# Substitutions in a minibinder against a Rhodanobacter RES domain-containing protein

Target sequence: MRLWRLSRHASLDGRGGLFAAGRWHSQGRPVLYTATSPSGALVEVLVHLDVEPQEIPDGYRLLGVDVPDDAMNDARGEPMVGRSPNLDGSRALGDAWLRGCDSLLCRVPSAIISHTDNVLINPAHPDMTKVVLSIDEPFTFDGRLLGVVE

Starting binder sequence: MDEDEEEEVLRRYFSRYERYRRDERYIREQIRAFKRYMEYEGVKLENLTEKELRELFFEFYDEVINQN

A model of the two together, with the target as the first chain:
Amino acid sequence: MRLWRLSRHASLDGRGGLFAAGRWHSQGRPVLYTATSPSGALVEVLVHLDVEPQEIPDGYRLLGVDVPDDAMNDARGEPMVGRSPNLDGSRALGDAWLRGCDSLLCRVPSAIISHTDNVLINPAHPDMTKVVLSIDEPFTFDGRLLGVVE
Amino acid sequence: MDEDEEEEVLRRYFSRYERYRRDERYIREQIRAFKRYMEYEGVKLENLTEKELRELFFEFYDEVINQN
């Protein structure tokens, strides 16, 4: 299957996790966050952008990441981590998945849009060698997404 | 800019790009994470212009914070 990331970096090593905690991990572990569609990846980035009207971000790339179809932890397609109401709970679940290294992929709920899942990739999993960056292209934000008006 | 000016710029950016608005402790943790990242990358934070600091913030934010 193909997963999606919008980023200034084409790297798939998930090194950001070494430096800061995220929603599904504590600081100190590599982890890569992806979406199931290009629009999903865009939404996850947009909610954190607060640019001035003349400041269109540049240097972004749209990344398509191919992964094995059978690499997910939950065979029924439901998120492995439960519906935790707080960050301590979601981090504990993600840390357990990362530490256990049981699967390459972990499906998690989006914090932005209900009925939407994102996918975590564990760079430490042996099957990381099967992950392929198949799309790496320049991405330009449409000005209407950023509130830029003529 | 000096260290105090750089920290004020970083506080402005973290407050602006973290919609949840964390308490002072959270903002301090994010500034520490930024400095850890820059040290790992071998980037010196001395005598930066605001434009240069802004570019480093976005590099950090995309690599470390966004979609983590």
């Amino acid at each position: 299957m193909r997963l999606w990331r919008l980023s200034r970096h084409a790297s798939l090593d998930g090194r950001g996790g070494l430096f800061a905690a995220g929603r599904w991990h504590s600081q100190g572990r590599p982890v890569l966050y992806t979406a199931t569609s290009p629009s999903g990846a865009l939404v996850e980035v947009l909610v954190h952008l607060d640019v001035e009207p003349q400041e269109i971000p540049d240097g972004y790339r749209l990344l398509g990441v191919d992964v094995p179809d059978d690499a997910m932890n939950d065979a029924r397609g439901e998120p492995m981590v439960g519906r935790s109401p707080n960050l301590d709970g979601s981090r504990a679940l993600g840390d357990a998945w990362l530490r256990g290294c049981d699967s390459l992929l972990c499906r998690v709920p989006s914090a932005i849009i209900s009925h939407t899942d994102n996918v975590l990739i564990n760079p430490a999993h042996p099957d990381m060698t099967k992950v392929v960056l198949s799309i790496d292209e320049p991405f330009t934000f449409d000005g209407r997404l950023l509130g830029v008006v003529e | 800019m000096d260290e105090d000016e750089e920290e004020e710029v970083l506080r402005r950016y973290f407050s602006r790009y973290e919609r949840y608005r964390r308490d002072e402790r959270y903002i301090r943790e994010q500034i520490r994470a930024f400095k850890r990242y820059m040290e790992y990358e071998g980037v010196k934070l001395e005598n930066l212009t605001e434009k240069e600091l802004r570019e480093l913030f976005f590099e950090f934010y995309d690599e470390v914070i966004n979609q983590n």

Every structure and every effect on binding described here came from computational prediction, and none was measured.

## Glutamate 59 to aspartate

The binder with glutamate 59 changed to aspartate was predicted to bind the target more avidly than the starting design. With Glu59, in the binder's fourth helix, no reliable binding pose had emerged. Asp59 formed a salt bridge with Arg8, in a target loop, so the shorter side chain may have placed the same negative charge to better effect. This variant became the current lead.

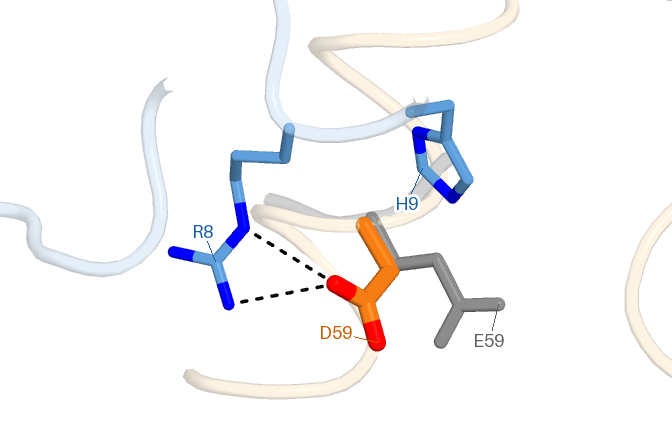
Glutamate 59 to aspartate, with the old side chain in gray, the new one in orange, and target Arg8 and His9 in blue. Dashes in these pictures mark polar contacts in a single prediction; the text counts only contacts that most of the models share.

## Glutamate 63 to asparagine

Changing glutamate 63 to asparagine was expected to lower affinity. Glu63, also in the fourth helix, had formed a salt bridge with target Arg15, although it lay near the like-charged target Asp13. Neutral Asn63 hydrogen-bonded to target His9 but gave up that bridge, and binder Glu41 and Glu55 lost theirs too. The lost charge pairs probably outweighed any relief from repulsion.

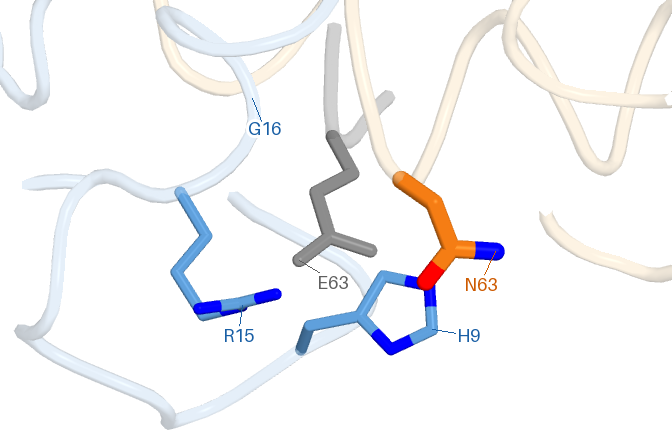
Glutamate 63 to asparagine, beside target His9, Arg15 and Gly16.

## Glutamate 55 to tryptophan

With glutamate 55 changed to tryptophan, the binder was predicted to bind less strongly. Binder Glu55, early in the fourth helix, had paired with target Arg8. Trp55 rested against target Arg8 and Pro57, but its ring apparently could not make up for the missing charge.

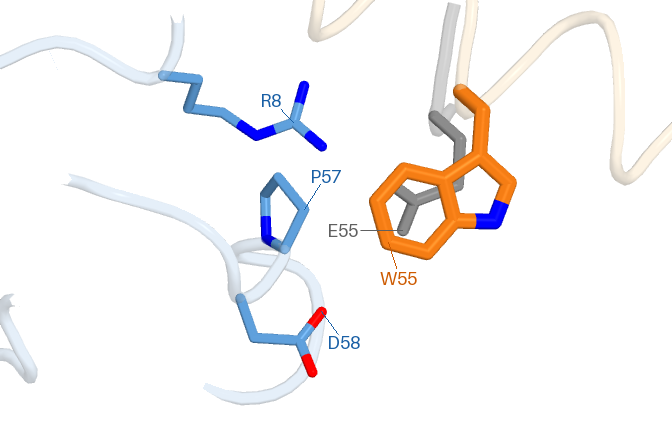
Glutamate 55 to tryptophan, beside target Arg8, Pro57 and Asp58.

## Phenylalanine 58 to proline

The variant with phenylalanine 58 changed to proline was predicted to bind far less avidly than the current lead. Phe58 had made a hydrophobic contact with target Val51, whereas Pro58 left the binder without a dependable pose. Proline lacks the backbone NH that a helix needs, so it may have distorted the fourth helix as well as removing the aromatic ring.

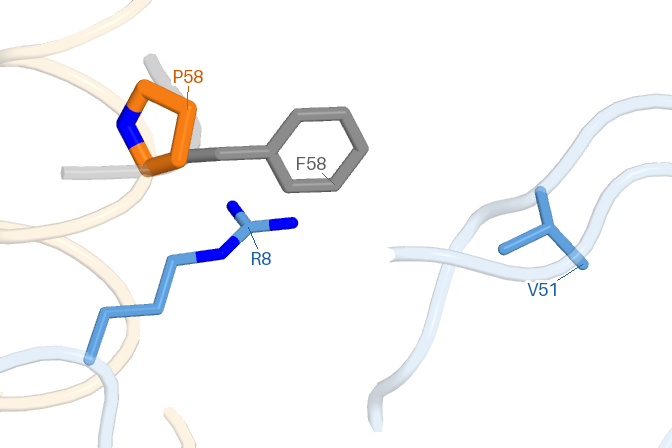
Phenylalanine 58 to proline, beside target Arg8 and Val51.

## Aspartate 59 to alanine

Changing aspartate 59 to alanine was expected to reduce affinity. Alanine could not form the salt bridge with target Arg8, and the pose again became uncertain. Since glutamate had also given no clear pose, the position seemed to need both a negative charge and the shorter reach of aspartate.

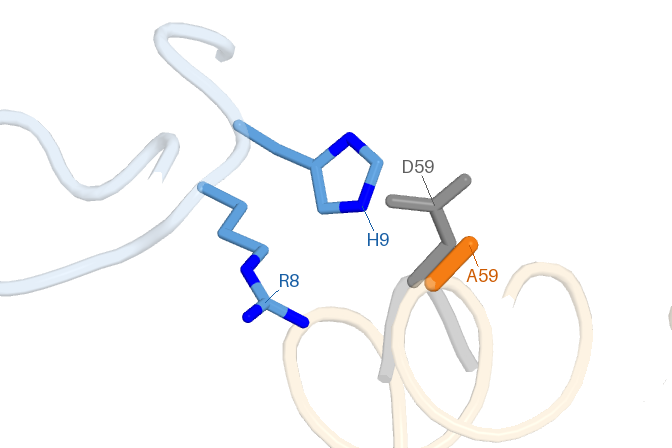
Aspartate 59 to alanine, beside target Arg8 and His9.

## Asparagine 66 to methionine

With asparagine 66 changed to methionine, the binder was predicted to bind more strongly. Near the end of the fourth helix, Asn66 had touched only target Val45. Met66 also reached target His48, Leu49 and Tyr60, and its long, flexible, nonpolar side chain probably suited this largely hydrophobic patch better than an amide. The current lead now carried Asp59 and Met66.

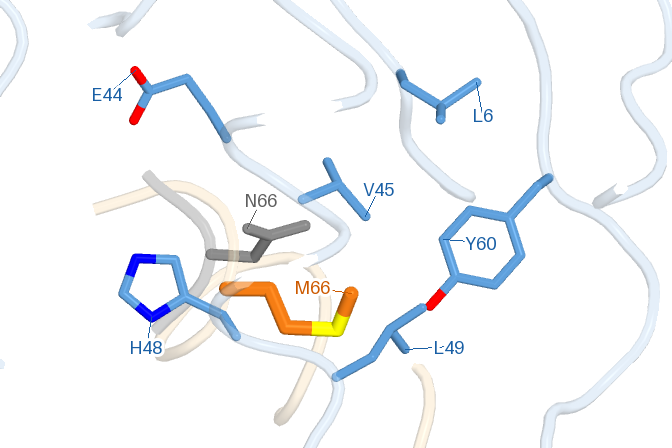
Asparagine 66 to methionine, beside target Val45, His48, Leu49 and Tyr60.

## Tyrosine 37 to methionine

The binder with tyrosine 37 changed to methionine was predicted to bind much less avidly than the current lead. Both side chains, projecting from the third helix, lay against target Phe19, so the contacts alone did not explain the drop. One possibility was that Phe19 favored an aromatic partner over a flexible chain.

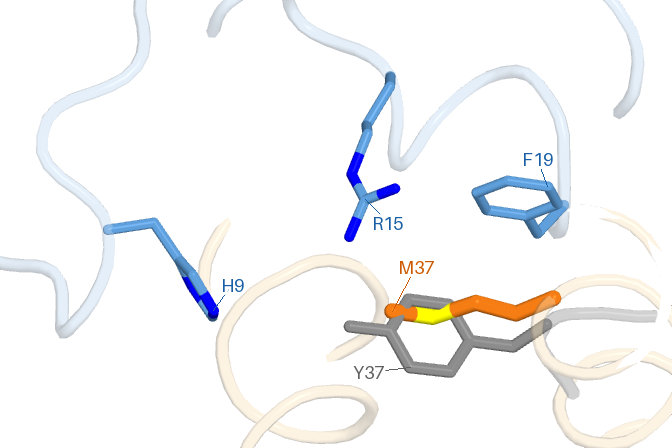
Tyrosine 37 to methionine, beside target His9, Arg15 and Phe19.

## Arginine 36 to lysine

Changing arginine 36 to lysine was expected to lower affinity. From the third helix, Arg36 had hydrogen-bonded to the backbone of target Phe19 and leaned on both Phe19 and target Gln27. Lys36 only grazed Phe19. Although binder Arg19 gained a salt bridge with target Asp50, that apparently did not replace the packing and hydrogen bonding of arginine's broad guanidinium group.

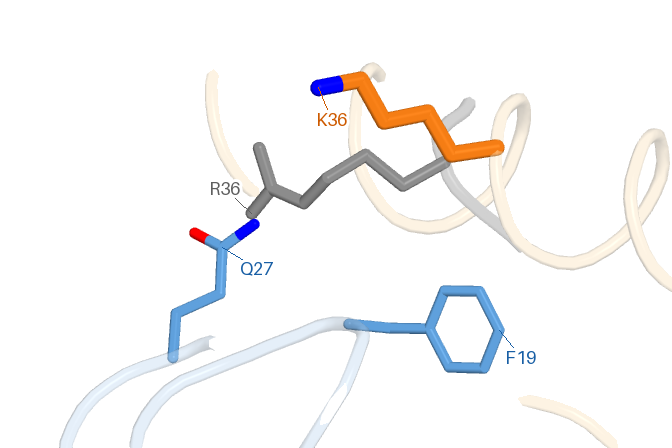
Arginine 36 to lysine, beside target Phe19 and Gln27.

## Asparagine 68 to glutamine

With asparagine 68 changed to glutamine, the binder was predicted to bind about as strongly as before. Asn68, the last residue, had shared a backbone hydrogen bond with target Arg23 and touched target His25 and Tyr33. Gln68 instead lay against target Gly22 and hydrogen-bonded to its backbone. The trade seemed roughly even, and the current lead kept Asn68.

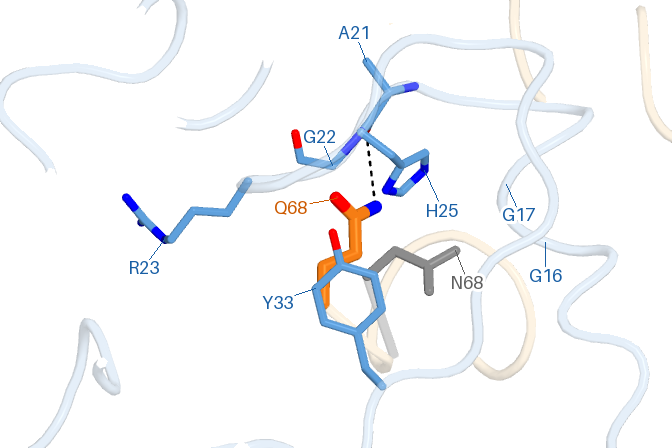
Asparagine 68 to glutamine, beside target Gly22, Arg23, His25 and Tyr33.

## Glutamine 67 to aspartate

The variant with glutamine 67 changed to aspartate was predicted to bind less avidly than the current lead. Gln67, closing the fourth helix, had contacted Arg5 and the backbone of Leu6 in a target strand. Asp67 moved to the backbone of target Arg23 and to target His25 and Tyr33. Binder Met66 meanwhile lost target His48 and Leu49, which may have contributed to the decline.

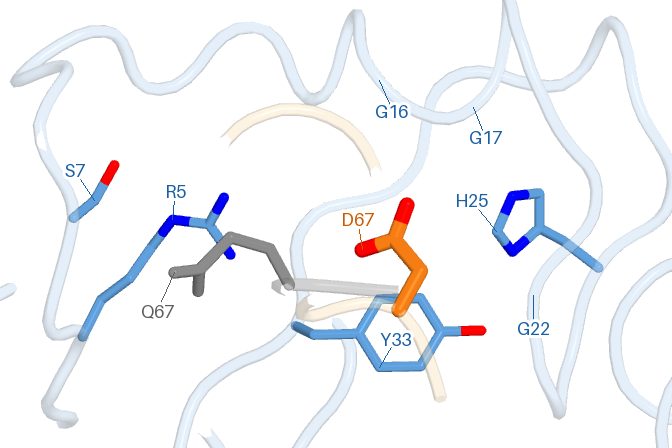
Glutamine 67 to aspartate, beside target Arg5, His25 and Tyr33.

## Aspartate 62 to serine

Changing aspartate 62 to serine was expected to raise affinity. Asp62, in the middle of the fourth helix, had lain along target Ser7, Arg8 and His9, hydrogen-bonding to Ser7 and the Arg8 backbone. Ser62 kept the backbone bond and touched target Ser7, Arg8 and Tyr60.

The pose also shifted. Binder Glu55 and Glu63 gained backbone hydrogen bonds with target Arg8 and Arg5, respectively, and binder Phe58 met Arg8, while some other contacts lapsed. The smaller, neutral side chain may have let the helix settle more snugly. Ser62 joined Asp59 and Met66 in the current lead.

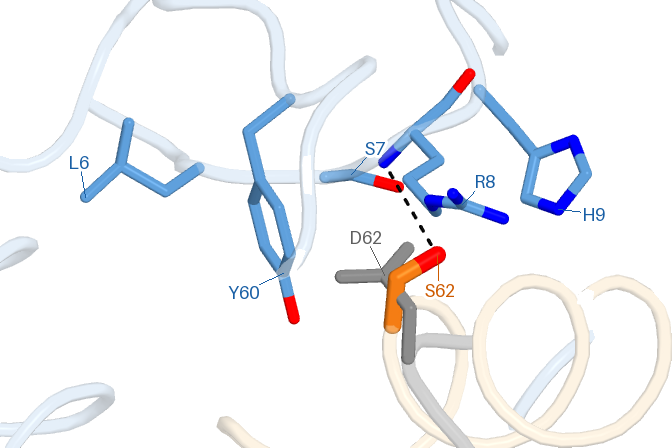
Aspartate 62 to serine, beside target Ser7, Arg8, His9 and Tyr60.

## Tyrosine 37 to methionine, with Ser62 present

With tyrosine 37 changed to methionine in this new background, the binder was predicted to bind far less strongly. Met37 still touched target Phe19, and contacts elsewhere were both gained and lost. A large drop in both backgrounds supported the inference that the tyrosine itself mattered.

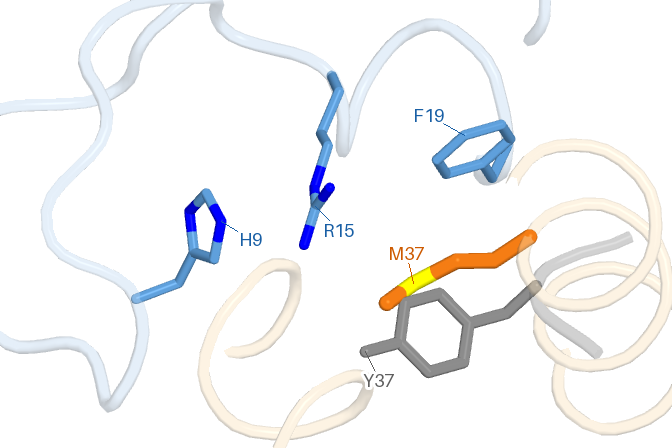
Tyrosine 37 to methionine, near target His9, Arg15 and Phe19.

## Methionine 38 to phenylalanine

The binder with methionine 38 changed to phenylalanine was predicted to bind much less avidly than the current lead. Neither side chain kept a consistent contact with the target, so the effect was probably indirect. The rigid ring may have disturbed the seating of the third helix, where binder Ala33 lost target Ala20 and binder Arg36 lost target Gln27.

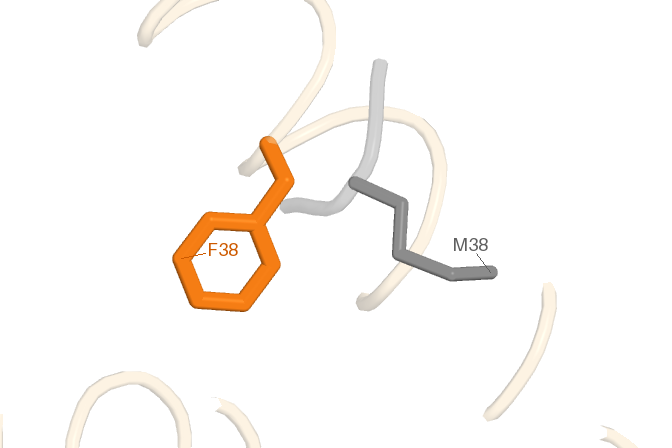
Methionine 38 to phenylalanine, with no target residue close enough to be drawn.

## Glutamate 63 to arginine

Changing glutamate 63 to arginine was expected to lower affinity sharply. Arg63 formed a salt bridge with target Asp13 but lost glutamate's bridge to target Arg15 and its backbone hydrogen bond with target Arg5, and the pose moved. Together with the asparagine variant, this suggested that pairing with Arg15 mattered more than accommodating Asp13.

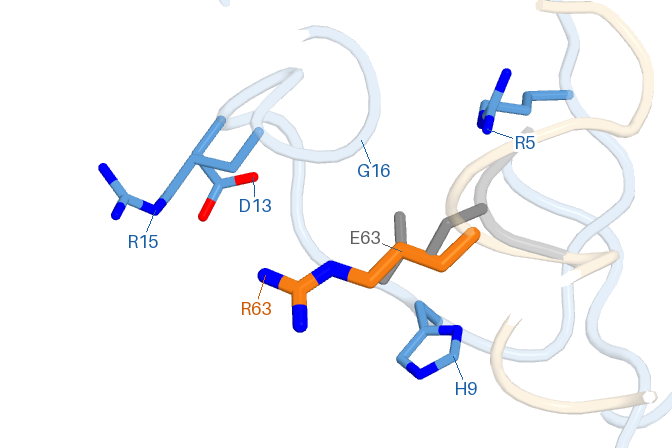
Glutamate 63 to arginine, beside target Arg5, His9, Asp13 and Arg15.

## Valine 64 to arginine

With valine 64 changed to arginine, the binder was predicted to bind less strongly. Val64, in the fourth helix, had nestled against target Gly16 and Ala20. Arg64 only brushed target Ala20 and His48, so a long, charged side chain seemed poorly matched to this surface of small residues.

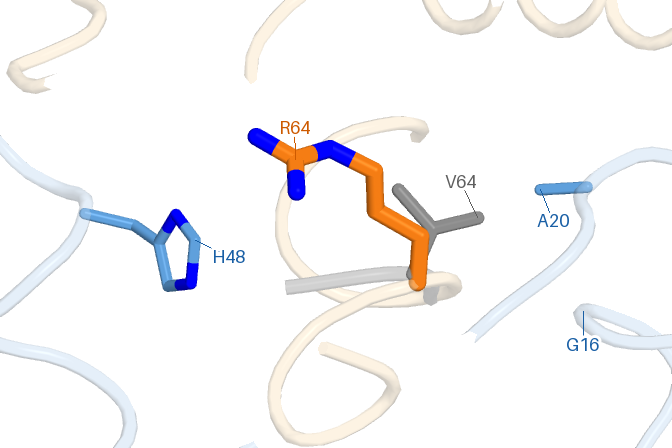
Valine 64 to arginine, beside target Gly16, Ala20 and His48.

## Valine 64 to leucine

The binder with valine 64 changed to leucine was predicted to bind less avidly than the current lead. Leu64 kept the contacts with target Gly16 and Ala20, but binder Arg16, Arg19 and Ser62 lost contacts with target Glu55, Leu49 and Tyr60, respectively. With both larger residues faring worse, valine's compactness may have helped seat the binder.

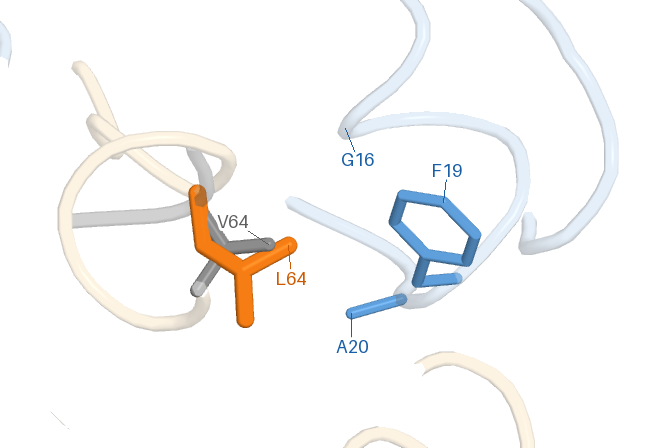
Valine 64 to leucine, beside target Gly16, Phe19 and Ala20.

## The final design

The best design combined glutamate 59 to aspartate, asparagine 66 to methionine and aspartate 62 to serine. It had a confidently modelled interface and was predicted to bind far more strongly than the starting design.

Final binder sequence: MDEDEEEEVLRRYFSRYERYRRDERYIREQIRAFKRYMEYEGVKLENLTEKELRELFFDFYSEVIMQN

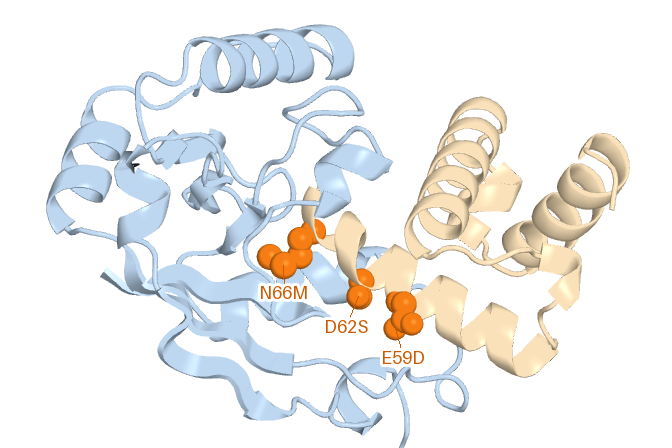
The final complex, with the target in pale blue, the binder in pale orange and the substituted side chains as orange spheres.

## What the predictions favored

The binder's fourth helix carried most of the interface. The predictions favored acidic side chains facing the target's arginines: Glu55 and the short Asp59 for target Arg8, and Glu63 for target Arg15. Among these, binder position 62 did better with a small, neutral serine.

Nonpolar contacts were favored from binder Phe58 to target Val51 and Pro57, and from compact Val64 to target Gly16 and Ala20. Binder Met66 ended up against target Arg5, Tyr33, Thr34, Ala41 and Val45, while the untested Ile65 covered target Val45, His48 and Leu49. Binder Gln67 finished hydrogen-bonded to the target backbone at Gly17, Ala20 and Arg23, and position 68 tolerated either amide.

On the third helix, the predictions favored Arg36 and aromatic Tyr37 against target Phe19. The changes most worth avoiding in the binder were proline at 58, arginine at 63, methionine at 37 and phenylalanine at 38, followed by loss of the favored acids, larger side chains at 64, lysine at 36 and aspartate at 67.